An arginine on a helix of the target, a CARD domain-containing protein from Testudinoidea, sits between two aspartates of the starting antibody Fv. The structures and binding effects described here all come from computation, with nothing measured.

Target sequence: FRHSLTILLNPAGSGGKGQQPEPSDSATGKEEEHFVDRYRVQLIERTTPVEPILDLLHGTVLDNEQYQTIRSGSTSQEKMRKLYQLMPSWNKKCKDQFYEALKAKNRFLIEDLEGN

Starting Fv: VH: DVQLQESGPSLVKPSQTLSLTCSVTGDLSIVDGWSWIRKFPGNRLEYMGYVLSDGVTYYNPSLKSRISITRDTSKNQYYLDLNSVTTEDTATYYCANESLDYWGQGTLVTVSA VL: DIVLTQSPATLSVTPGNSVSLSCRASQSVRSALHWYQQKSHESPRLLIKYASTLMSGIPSRFRGRGRGTRFRLSINSVETEDFGMYFCQQNRGTPWTFGGGTKLEIK

Predicted complex (target, then binder):
Amino acid sequence: FRHSLTILLNPAGSGGKGQQPEPSDSATGKEEEHFVDRYRVQLIERTTPVEPILDLLHGTVLDNEQYQTIRSGSTSQEKMRKLYQLMPSWNKKCKDQFYEALKAKNRFLIEDLEGN
Amino acid sequence: DVQLQESGPSLVKPSQTLSLTCSVTGDLSIVDGWSWIRKFPGNRLEYMGYVLSDGVTYYNPSLKSRISITRDTSKNQYYLDLNSVTTEDTATYYCANESLDYWGQGTLVTVSA
Amino acid sequence: DIVLTQSPATLSVTPGNSVSLSCRASQSVRSALHWYQQKSHESPRLLIKYASTLMSGIPSRFRGRGRGTRFRLSINSVETEDFGMYFCQQNRGTPWTFGGGTKLEIK
């Protein structure tokens, strides 16, 4: 039950900064940018409800303290903003799991963002 | 609700750095970052870039390495620095939140000798 | 860059009549197309998000539709406060871009 001790090691793969290449400064990194980073503004604004997505991430990407902190947000947007504050510490695997949770619980939004 | 106000010089000489401040009041819990946008003579709008609540930035490639967007969260202030300006940088500059819902009044900056 | 082309550049209308403004994207933006109004000496005002979602406080005479590359903003029974510039904006792809605008003016 001591998930807080492993926050930086388990879900994020630790140490490694998850920063995506900045498209404005040195590289045209658009093709390497993760879906959840690329669409951050739209995902924060449009994802609702958020709690089912958090439930899928609980115990894998989110430890219990993180899970409860994010759930404490009063709106879907606030919950998503809290979730994204963890994003810099996530590796690709964590971001992939978040993407799959979004796809499982908000399929139409994800299909709209991906194309069709 | 969120209110934004741009401030800074209205006249900047070529080759200097244009520096603007966005002062923000209101409920900051409803935003995830801050953007700068400019409107050129002739009504062309250009998105310049953002800084998000966790410090992540994005800059329009058209501005190359000339642009920097920073913040001082203790003062609720956000800053635009645009280096090596030319007369082509003459525009009205706006700050806004990251999703462009809330905008400041805009401030006209003229770049002229 | 995704280019947004607005037409017409200027639209003259008598209050009470209805109008439709066009925005065309050079590549698909899906639903990530937003509409702003800017009156003289004011900042842009968000009217419609994601092609068709009317923002709170915006009169119901405004309606957006479209998806992909073709979008329209309709104003039913134009009122005198509606005159000004209208811009479309996309946030599907970086850099985020604006259209060149349509000026709605009194006939």
């Amino acid at each position: 039950f001591r998930h807080s001790l492993t926050i930086l090691l388990n879900p994020a793969g630790s140490g490694g900064k998850g920063q995506q290449p900045e498209p404005s400064d040195s590289a045209t990194g658009k093709e390497e940018e993760h879906f959840v980073d690329r669409y951050r503004v739209q995902l924060i604004e449009r994802t609702t409800p958020v709690e089912p997505i958090l439930d899928l991430l609980h115990g894998t990407v989110l430890d219990n303290e993180q899970y409860q902190t994010i759930r404490s947000g009063s709106t879907s947007q606030e919950k998503m903003r809290k979730l994204y504050q963890l994003m810099p510490s996530w590796n690709k695997k964590c971001k992939d799991q978040f993407y799959e949770a979004l796809k499982a619980k908000n399929r139409f939004l994800i299909e709209d963002l991906e194309g069709n | 609700d969120v209110q934004l106000q741009e401030s800074g010089p209205s006249l900047v000489k070529p080759s200097q750095t244009l520096s603007l401040t966005c002062s923000v009041t209101g409920d900051l819990s409803i935003v995830d970052g801050w953007s700068w946008i400019r409107k050129f003579p002739g009504n062309r709008l250009e998105y310049m870039g953002y800084v998000l609540s966790d410090g992540v930035t994005y800059y329009n490639p058209s501005l190359k390495s000339r642009i920097s967007i920073t913040r001082d969260t203790s003062k609720n202030q956000y800053y635009l620095d645009l280096n090596s300006v030319t007369t082509e940088d003459t525009a009205t500059y706006y700050c806004a939140n990251e999703s462009l819902d809330y905008w400041g009044q805009g401030t006209l900056v003229t770049v002229s000798a | 860059d995704i280019v947004l082309t607005q037409s017409p550049a200027t639209l003259s209308v008598t209050p009470g009549n209805s109008v439709s403004l066009s925005c065309r994207a050079s590549q698909s933006v899906r639903s990530a197309l937003h509409w702003y109004q800017q009156k003289s000496h004011e900042s842009p005002r968000l009217l419609i998000k994601y092609a068709s979602t009317l923002m709170s406080g915006i009169p119901s005479r405004f309606r957006g539709r479209g998806r992909g590359t073709r979008f329209r903003l309709s104003i039913n029974s134009v009122e005198t406060e509606d005159f000004g510039m209208y811009f479309c904006q996309q946030n599907r792809g970086t850099p985020w871009t604006f259209g060149g605008g349509t000026k709605l003016e009194i006939k």

Numbering runs sequentially along each chain. Binder residues carry VH or VL, and unprefixed residues, such as that arginine, R40, are the target's. Each candidate is compared with the reference, the best design so far.

The first candidate combines VL R30G, A32V and T94L. VL R30, in CDR-L1, lies against D112 and G115 and hydrogen-bonds to the D112 backbone, VL A32 grazes Q42, and VL T94 has no lasting contact. The predicted effect is much stronger binding, and all three mutations enter the reference. The new residues make only light contacts, but the pose moves: VH S53 bonds to R40, VH E98 meets V41 and VL S28 bonds to the G115 backbone, while VL R92 loses its bond to D112. The gain may come from this reseating, and no single mutation can be credited.

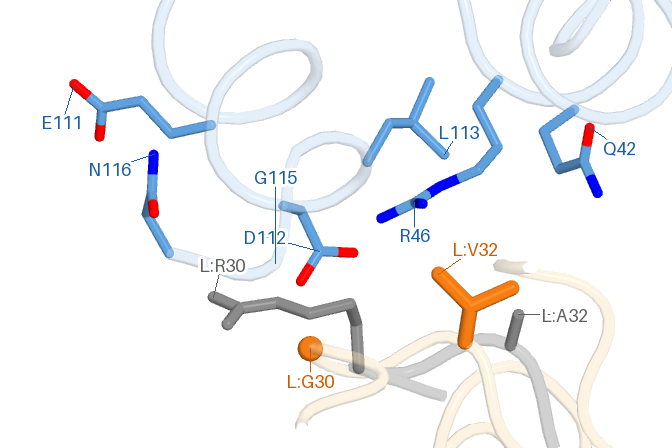
VL R30G and A32V near Q42, R46, D112 and G115, with old side chains gray, new ones orange and target residues blue. Only one of the repeated predictions is pictured each time, with dashes for its possible hydrogen bonds; the text follows the consensus of the predictions, so the two can differ.

VL R92Q changes a CDR-L3 arginine that bonds to the backbones of Y39, L113 and E114 and lies along L113 to G115. This variant is predicted to bind worse. Glutamine adds a bond to Y39 but loses E114 and the packing against L113, suggesting that arginine's length and charge suit this stretch.

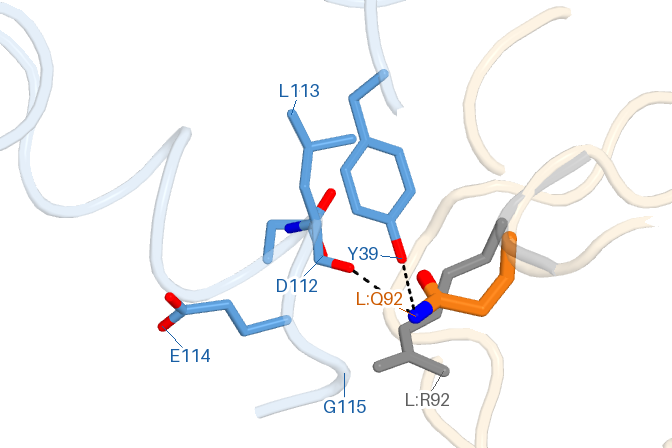
VL R92Q beside Y39, L113, E114 and G115.

In CDR-H2, VH L52 rests against R40. Swap in VH L52F and the Fv ends up a stronger predicted binder, which becomes the reference. Phenylalanine keeps R40 and also reaches V41. The broader nonpolar surface seems to outweigh the loss of the bond from VH S53 to R40.

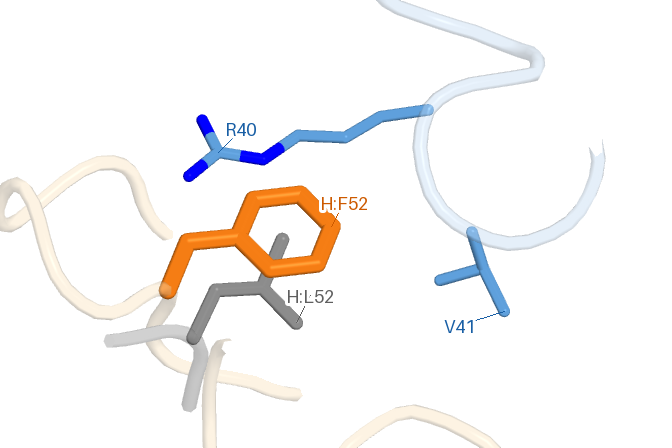
VH L52F with R40 and V41.

VL G93D puts an acid in CDR-L3, where the glycine only brushes R38. The expected effect is that binding gets neither stronger nor weaker, so the glycine stays. A salt bridge to R38 forms and VH S99 bonds to E45, but VL R92 slips off G115. The new pair may barely repay the cost of shedding water.

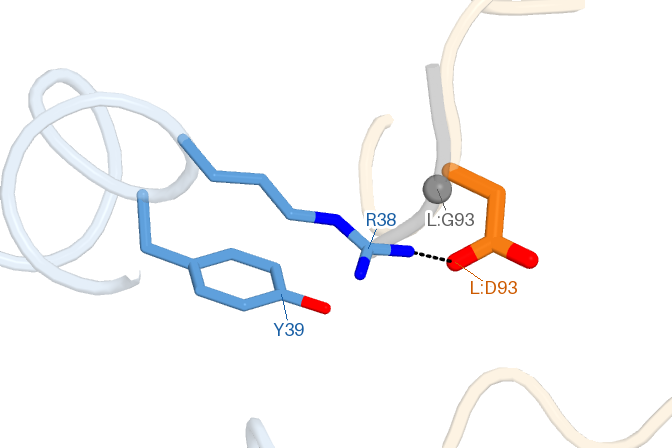
VL G93D near R38 and Y39.

VL K49Y replaces a framework lysine that forms a salt bridge with E45. The variant is predicted to bind far worse. It yields no reliable pose to inspect, but losing the positive partner of E45 and adding a bulky ring are both plausible causes.

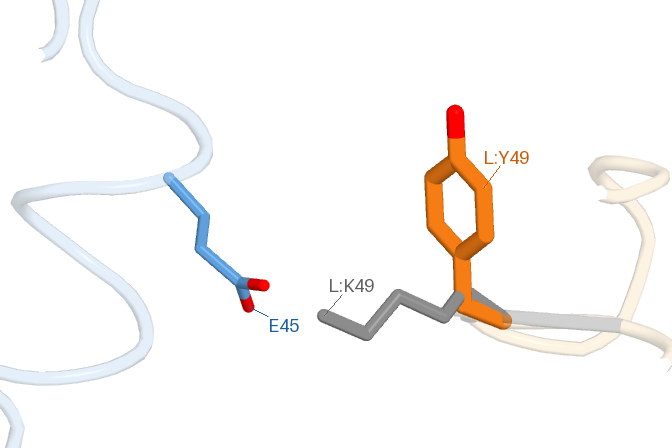
VL K49Y beside E45, with the variant laid onto the earlier design's pose.

VH Y58, in CDR-H2, has no consistent contact with the target. With VH Y58N, the Fv is expected to bind just like the reference, which is kept. Asparagine skims E33 and VH S99 bonds to E45, but this position appears too peripheral to matter much.

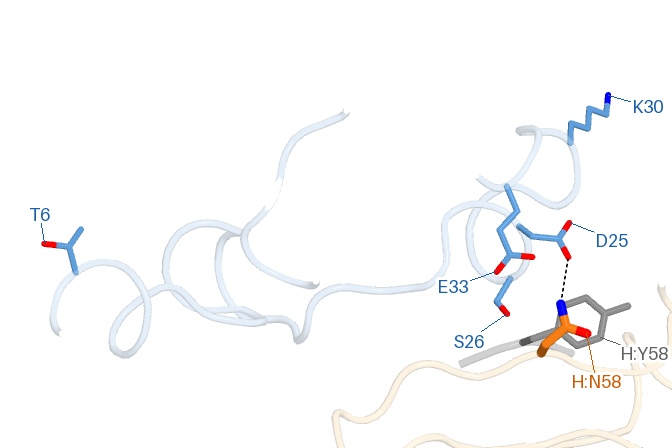
VH Y58N with E33 and surrounding target residues.

VL G30I adds a branched side chain where the glycine lightly touches D112 and G115. The computed effect is much weaker binding. Isoleucine presses against D112, L113 and G115, and the pose shifts. New contacts form with Y39, Q42 and E45, but VL S28 and VL S31 lose backbone bonds to G115 and D112, and VH E98 leaves V41. Bulk here seems to pry CDR-L1 from its seat.

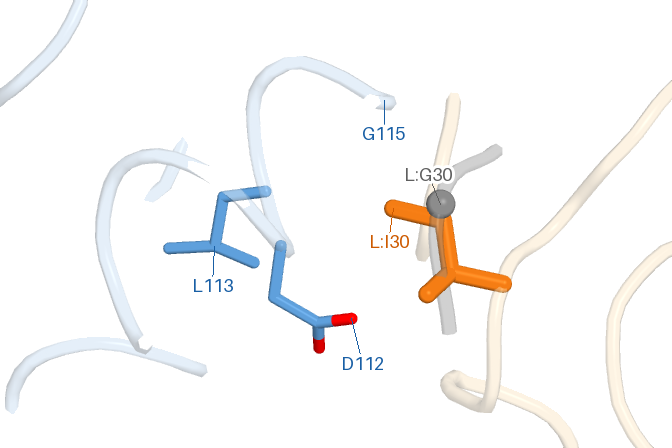
VL G30I against D112, L113 and G115.

VL Y50D alters the CDR-L2 tyrosine that lies across Q42 and R46 and hydrogen-bonds to E45. This variant is expected to bind far worse. Aspartate forms a salt bridge with R46 but gives up Q42 and E45, and VL N91 loses a bond to Q42. A charge pair apparently cannot replace the ring and its hydroxyl.

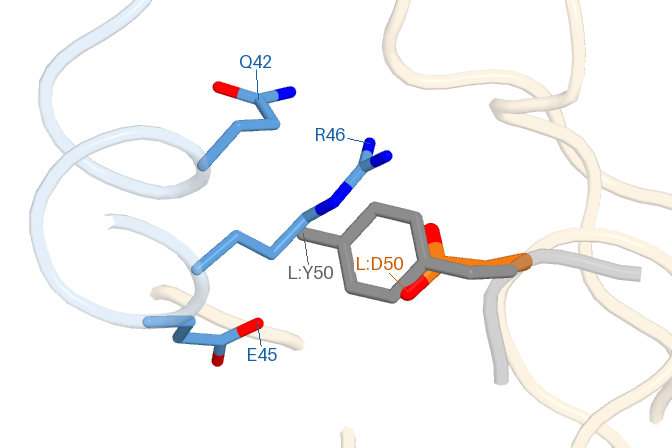
VL Y50D among Q42, E45 and R46.

VH I30, in CDR-H1, makes only a glancing contact with R81. Swap in VH I30A and predicted binding stays about level, leaving the reference unchanged. The pose moves, yet alanine grazes R81 too, so the larger side chain probably contributes little.

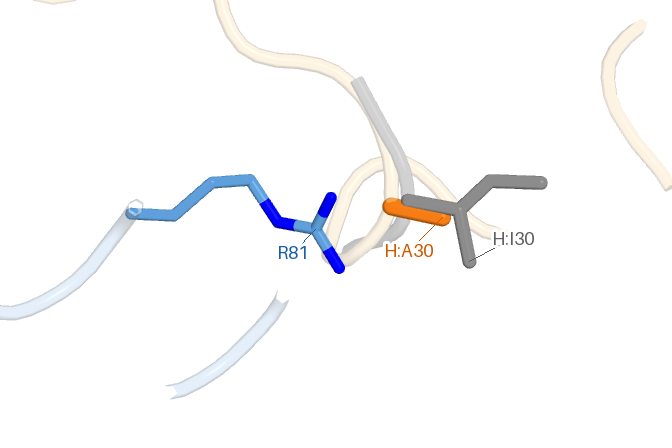
VH I30A next to R81.

VH D101S changes a CDR-H3 aspartate that sits close to the like charge of E45. The predicted effect is that binding gets stronger, and the mutation joins the reference. Serine hardly touches E45, so the gain seems to come from removing repulsion.

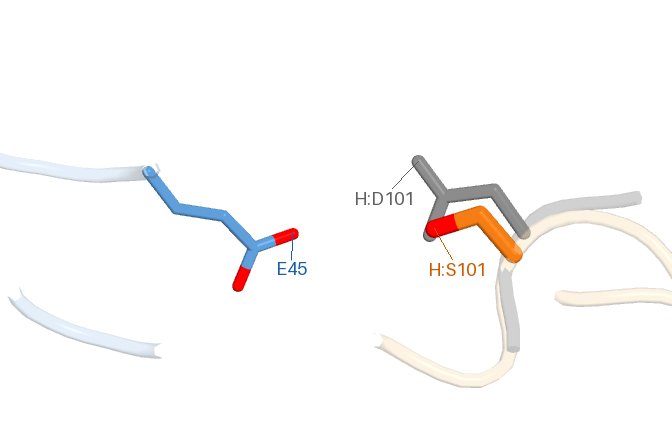
VH D101S near E45.

VL Y50W enlarges the ring that covers Q42, E45 and R46 and bonds to E45. The variant is predicted to bind far worse. Tryptophan still lies against E45 and R46, but its hydrogen bond goes to Q42. VH S99 picks up E45 and VL V32 meets Q42, while VL N91 stops packing there. With aspartate also disfavored, the spot seems to need tyrosine's particular size and hydroxyl.

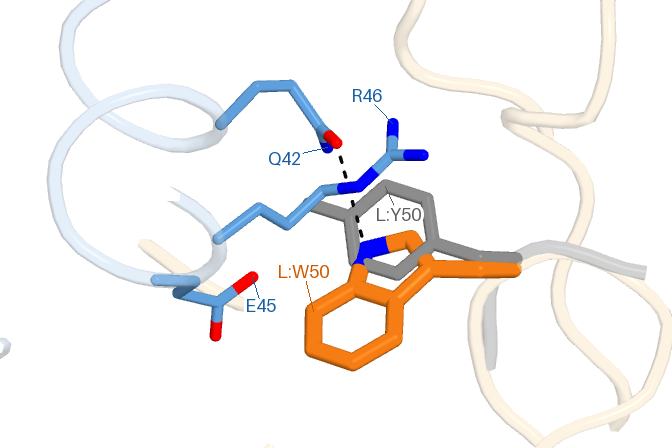
VL Y50W among Q42, E45 and R46.

VH D32, in CDR-H1, forms a salt bridge with R40 and nestles against I44 and R81. Swap in VH D32Y and the Fv ends up a weaker predicted binder. Tyrosine touches the same residues, but the salt bridge is gone, as is a bond from VH S53 to Q85. Charge likely matters more here than packing.

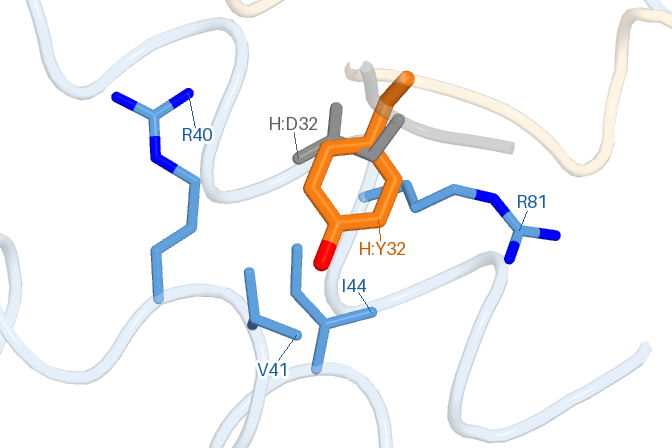
VH D32Y near R40, I44 and R81, with the old binder laid onto the new pose.

Another candidate combines VH S29W, VH F52E and VL G30H. VH S29 has a backbone bond to R81, VH F52 covers R40 and V41, and VL G30 skims D112 and G115. The expected effect is much weaker binding. No dependable pose emerges, and the mutations cannot be separated, though bulk at VL 30 echoes the isoleucine result.

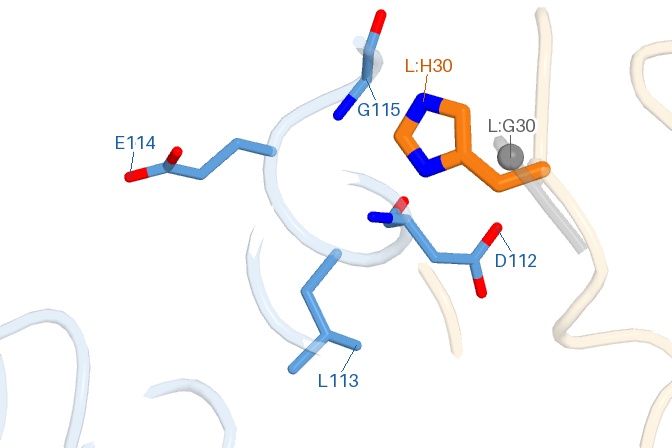
VL G30H beside D112, L113, E114 and G115.

VL S28A removes a CDR-L1 hydroxyl that bonds to the G115 backbone. The variant is predicted to bind about equally, and serine stays. Alanine only brushes G115, suggesting that this bond is easily traded for one with water.

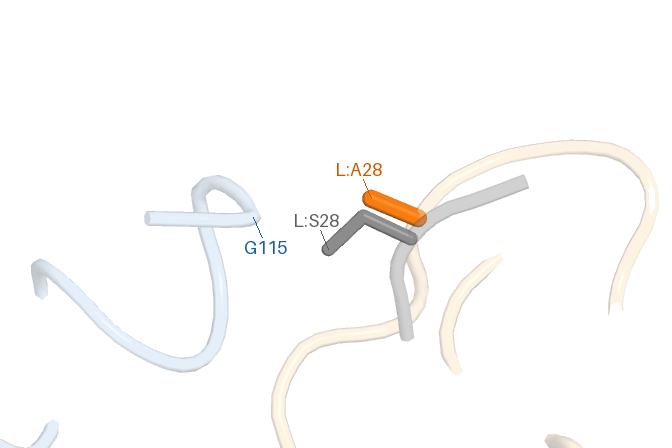
VL S28A next to G115.

Nearby, VL S31 hydrogen-bonds to D112 through both backbone and side chain. Swap in VL S31R and the Fv is expected to be a far weaker binder. Arginine keeps the backbone bond and leans on D112, but loses the side-chain bond and comes close to R46. VL R92 also leaves G115, while VH S99 gains E45. Repulsion from R46 may cancel any benefit of a positive charge near D112.

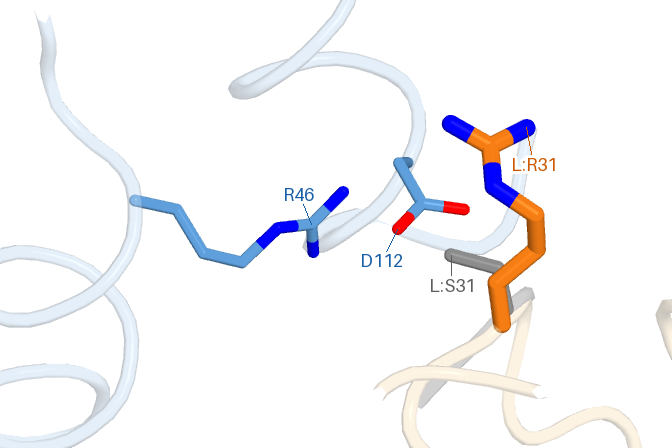
VL S31R with R46 and D112.

VH I30P, D32S and S53G come together. VH I30 grazes R81, VH D32 pairs with R40 and contacts I44 and R81, and VH S53 bonds to Q85. The modelled effect is that binding gets much weaker. The pose shifts, proline and glycine make no lasting contact, and serine only skims R81. Losing the R40 salt bridge is a plausible contributor, though its share is not isolated.

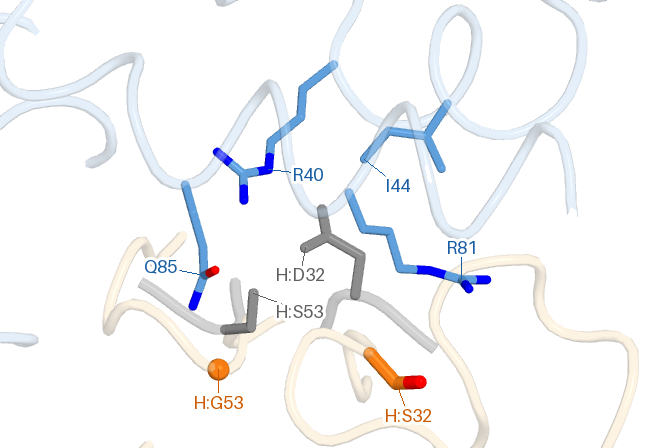
VH D32S and S53G near R40, I44, R81 and Q85.

VL N91R replaces a CDR-L3 asparagine that fits against Q42 and bonds to it through backbone and side chain. This variant is expected to bind far worse. There is no trustworthy pose to explain why, but arginine may be too long for so close a fit.

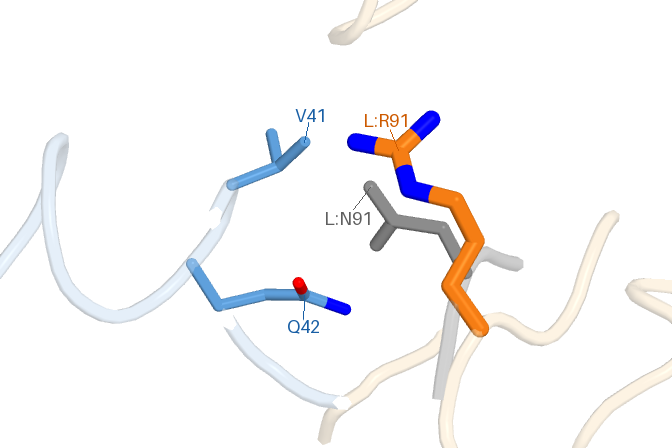
VL N91R beside V41 and Q42.

VH F52L restores leucine where phenylalanine covers R40 and V41. With it, the Fv ends up a weaker predicted binder. V41 contact disappears, and the return of the bond from VH S53 to R40 does not make up for it, again suggesting that the ring's reach matters.

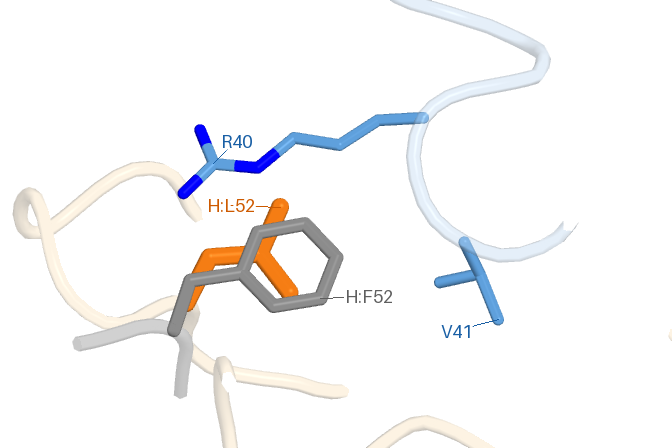
VH F52L with R40 and V41.

The best design overall carries VL R30G, A32V and T94L with VH L52F and D101S. It has a confidently modelled interface and is predicted to bind far better than the start.

Final Fv: VH: DVQLQESGPSLVKPSQTLSLTCSVTGDLSIVDGWSWIRKFPGNRLEYMGYVFSDGVTYYNPSLKSRISITRDTSKNQYYLDLNSVTTEDTATYYCANESLSYWGQGTLVTVSA VL: DIVLTQSPATLSVTPGNSVSLSCRASQSVGSVLHWYQQKSHESPRLLIKYASTLMSGIPSRFRGRGRGTRFRLSINSVETEDFGMYFCQQNRGLPWTFGGGTKLEIK

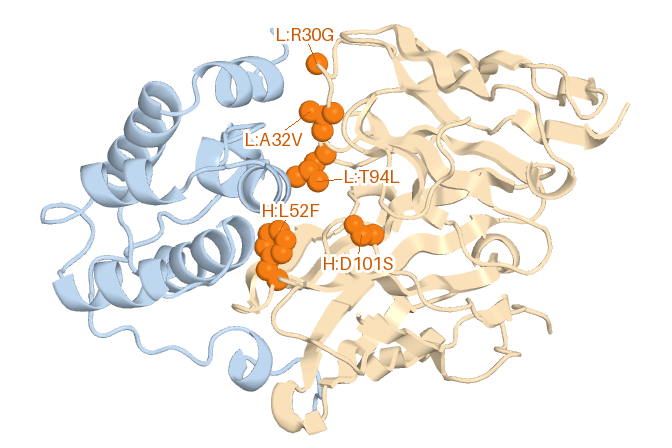
The whole final complex, with the target pale blue, the binder pale orange and side chains that differ from the start as orange spheres.

The predictions favor a binder built around the helix from R40 to R46. R40 wants acidic partners, supplied by VH D32 and VH D54, and an aromatic ring at VH 52 that extends to V41. Q42 and E45 are best served by asparagine at VL 91, tyrosine at VL 50 and lysine at VL 49, with a neutral residue at VH 101. Along D112 to G115, the favored residues are glycine at VL 30, serine at VL 31 and a long, basic arginine at VL 92.

VH 30, VH 58, VL 28 and VL 93 tolerate the changes tried singly. The things to avoid are bulk at VL 30, an acid at VH 101 beside E45, a positive charge at VL 31 near R46, and giving up a well-fitted polar contact for extra packing or a new salt bridge.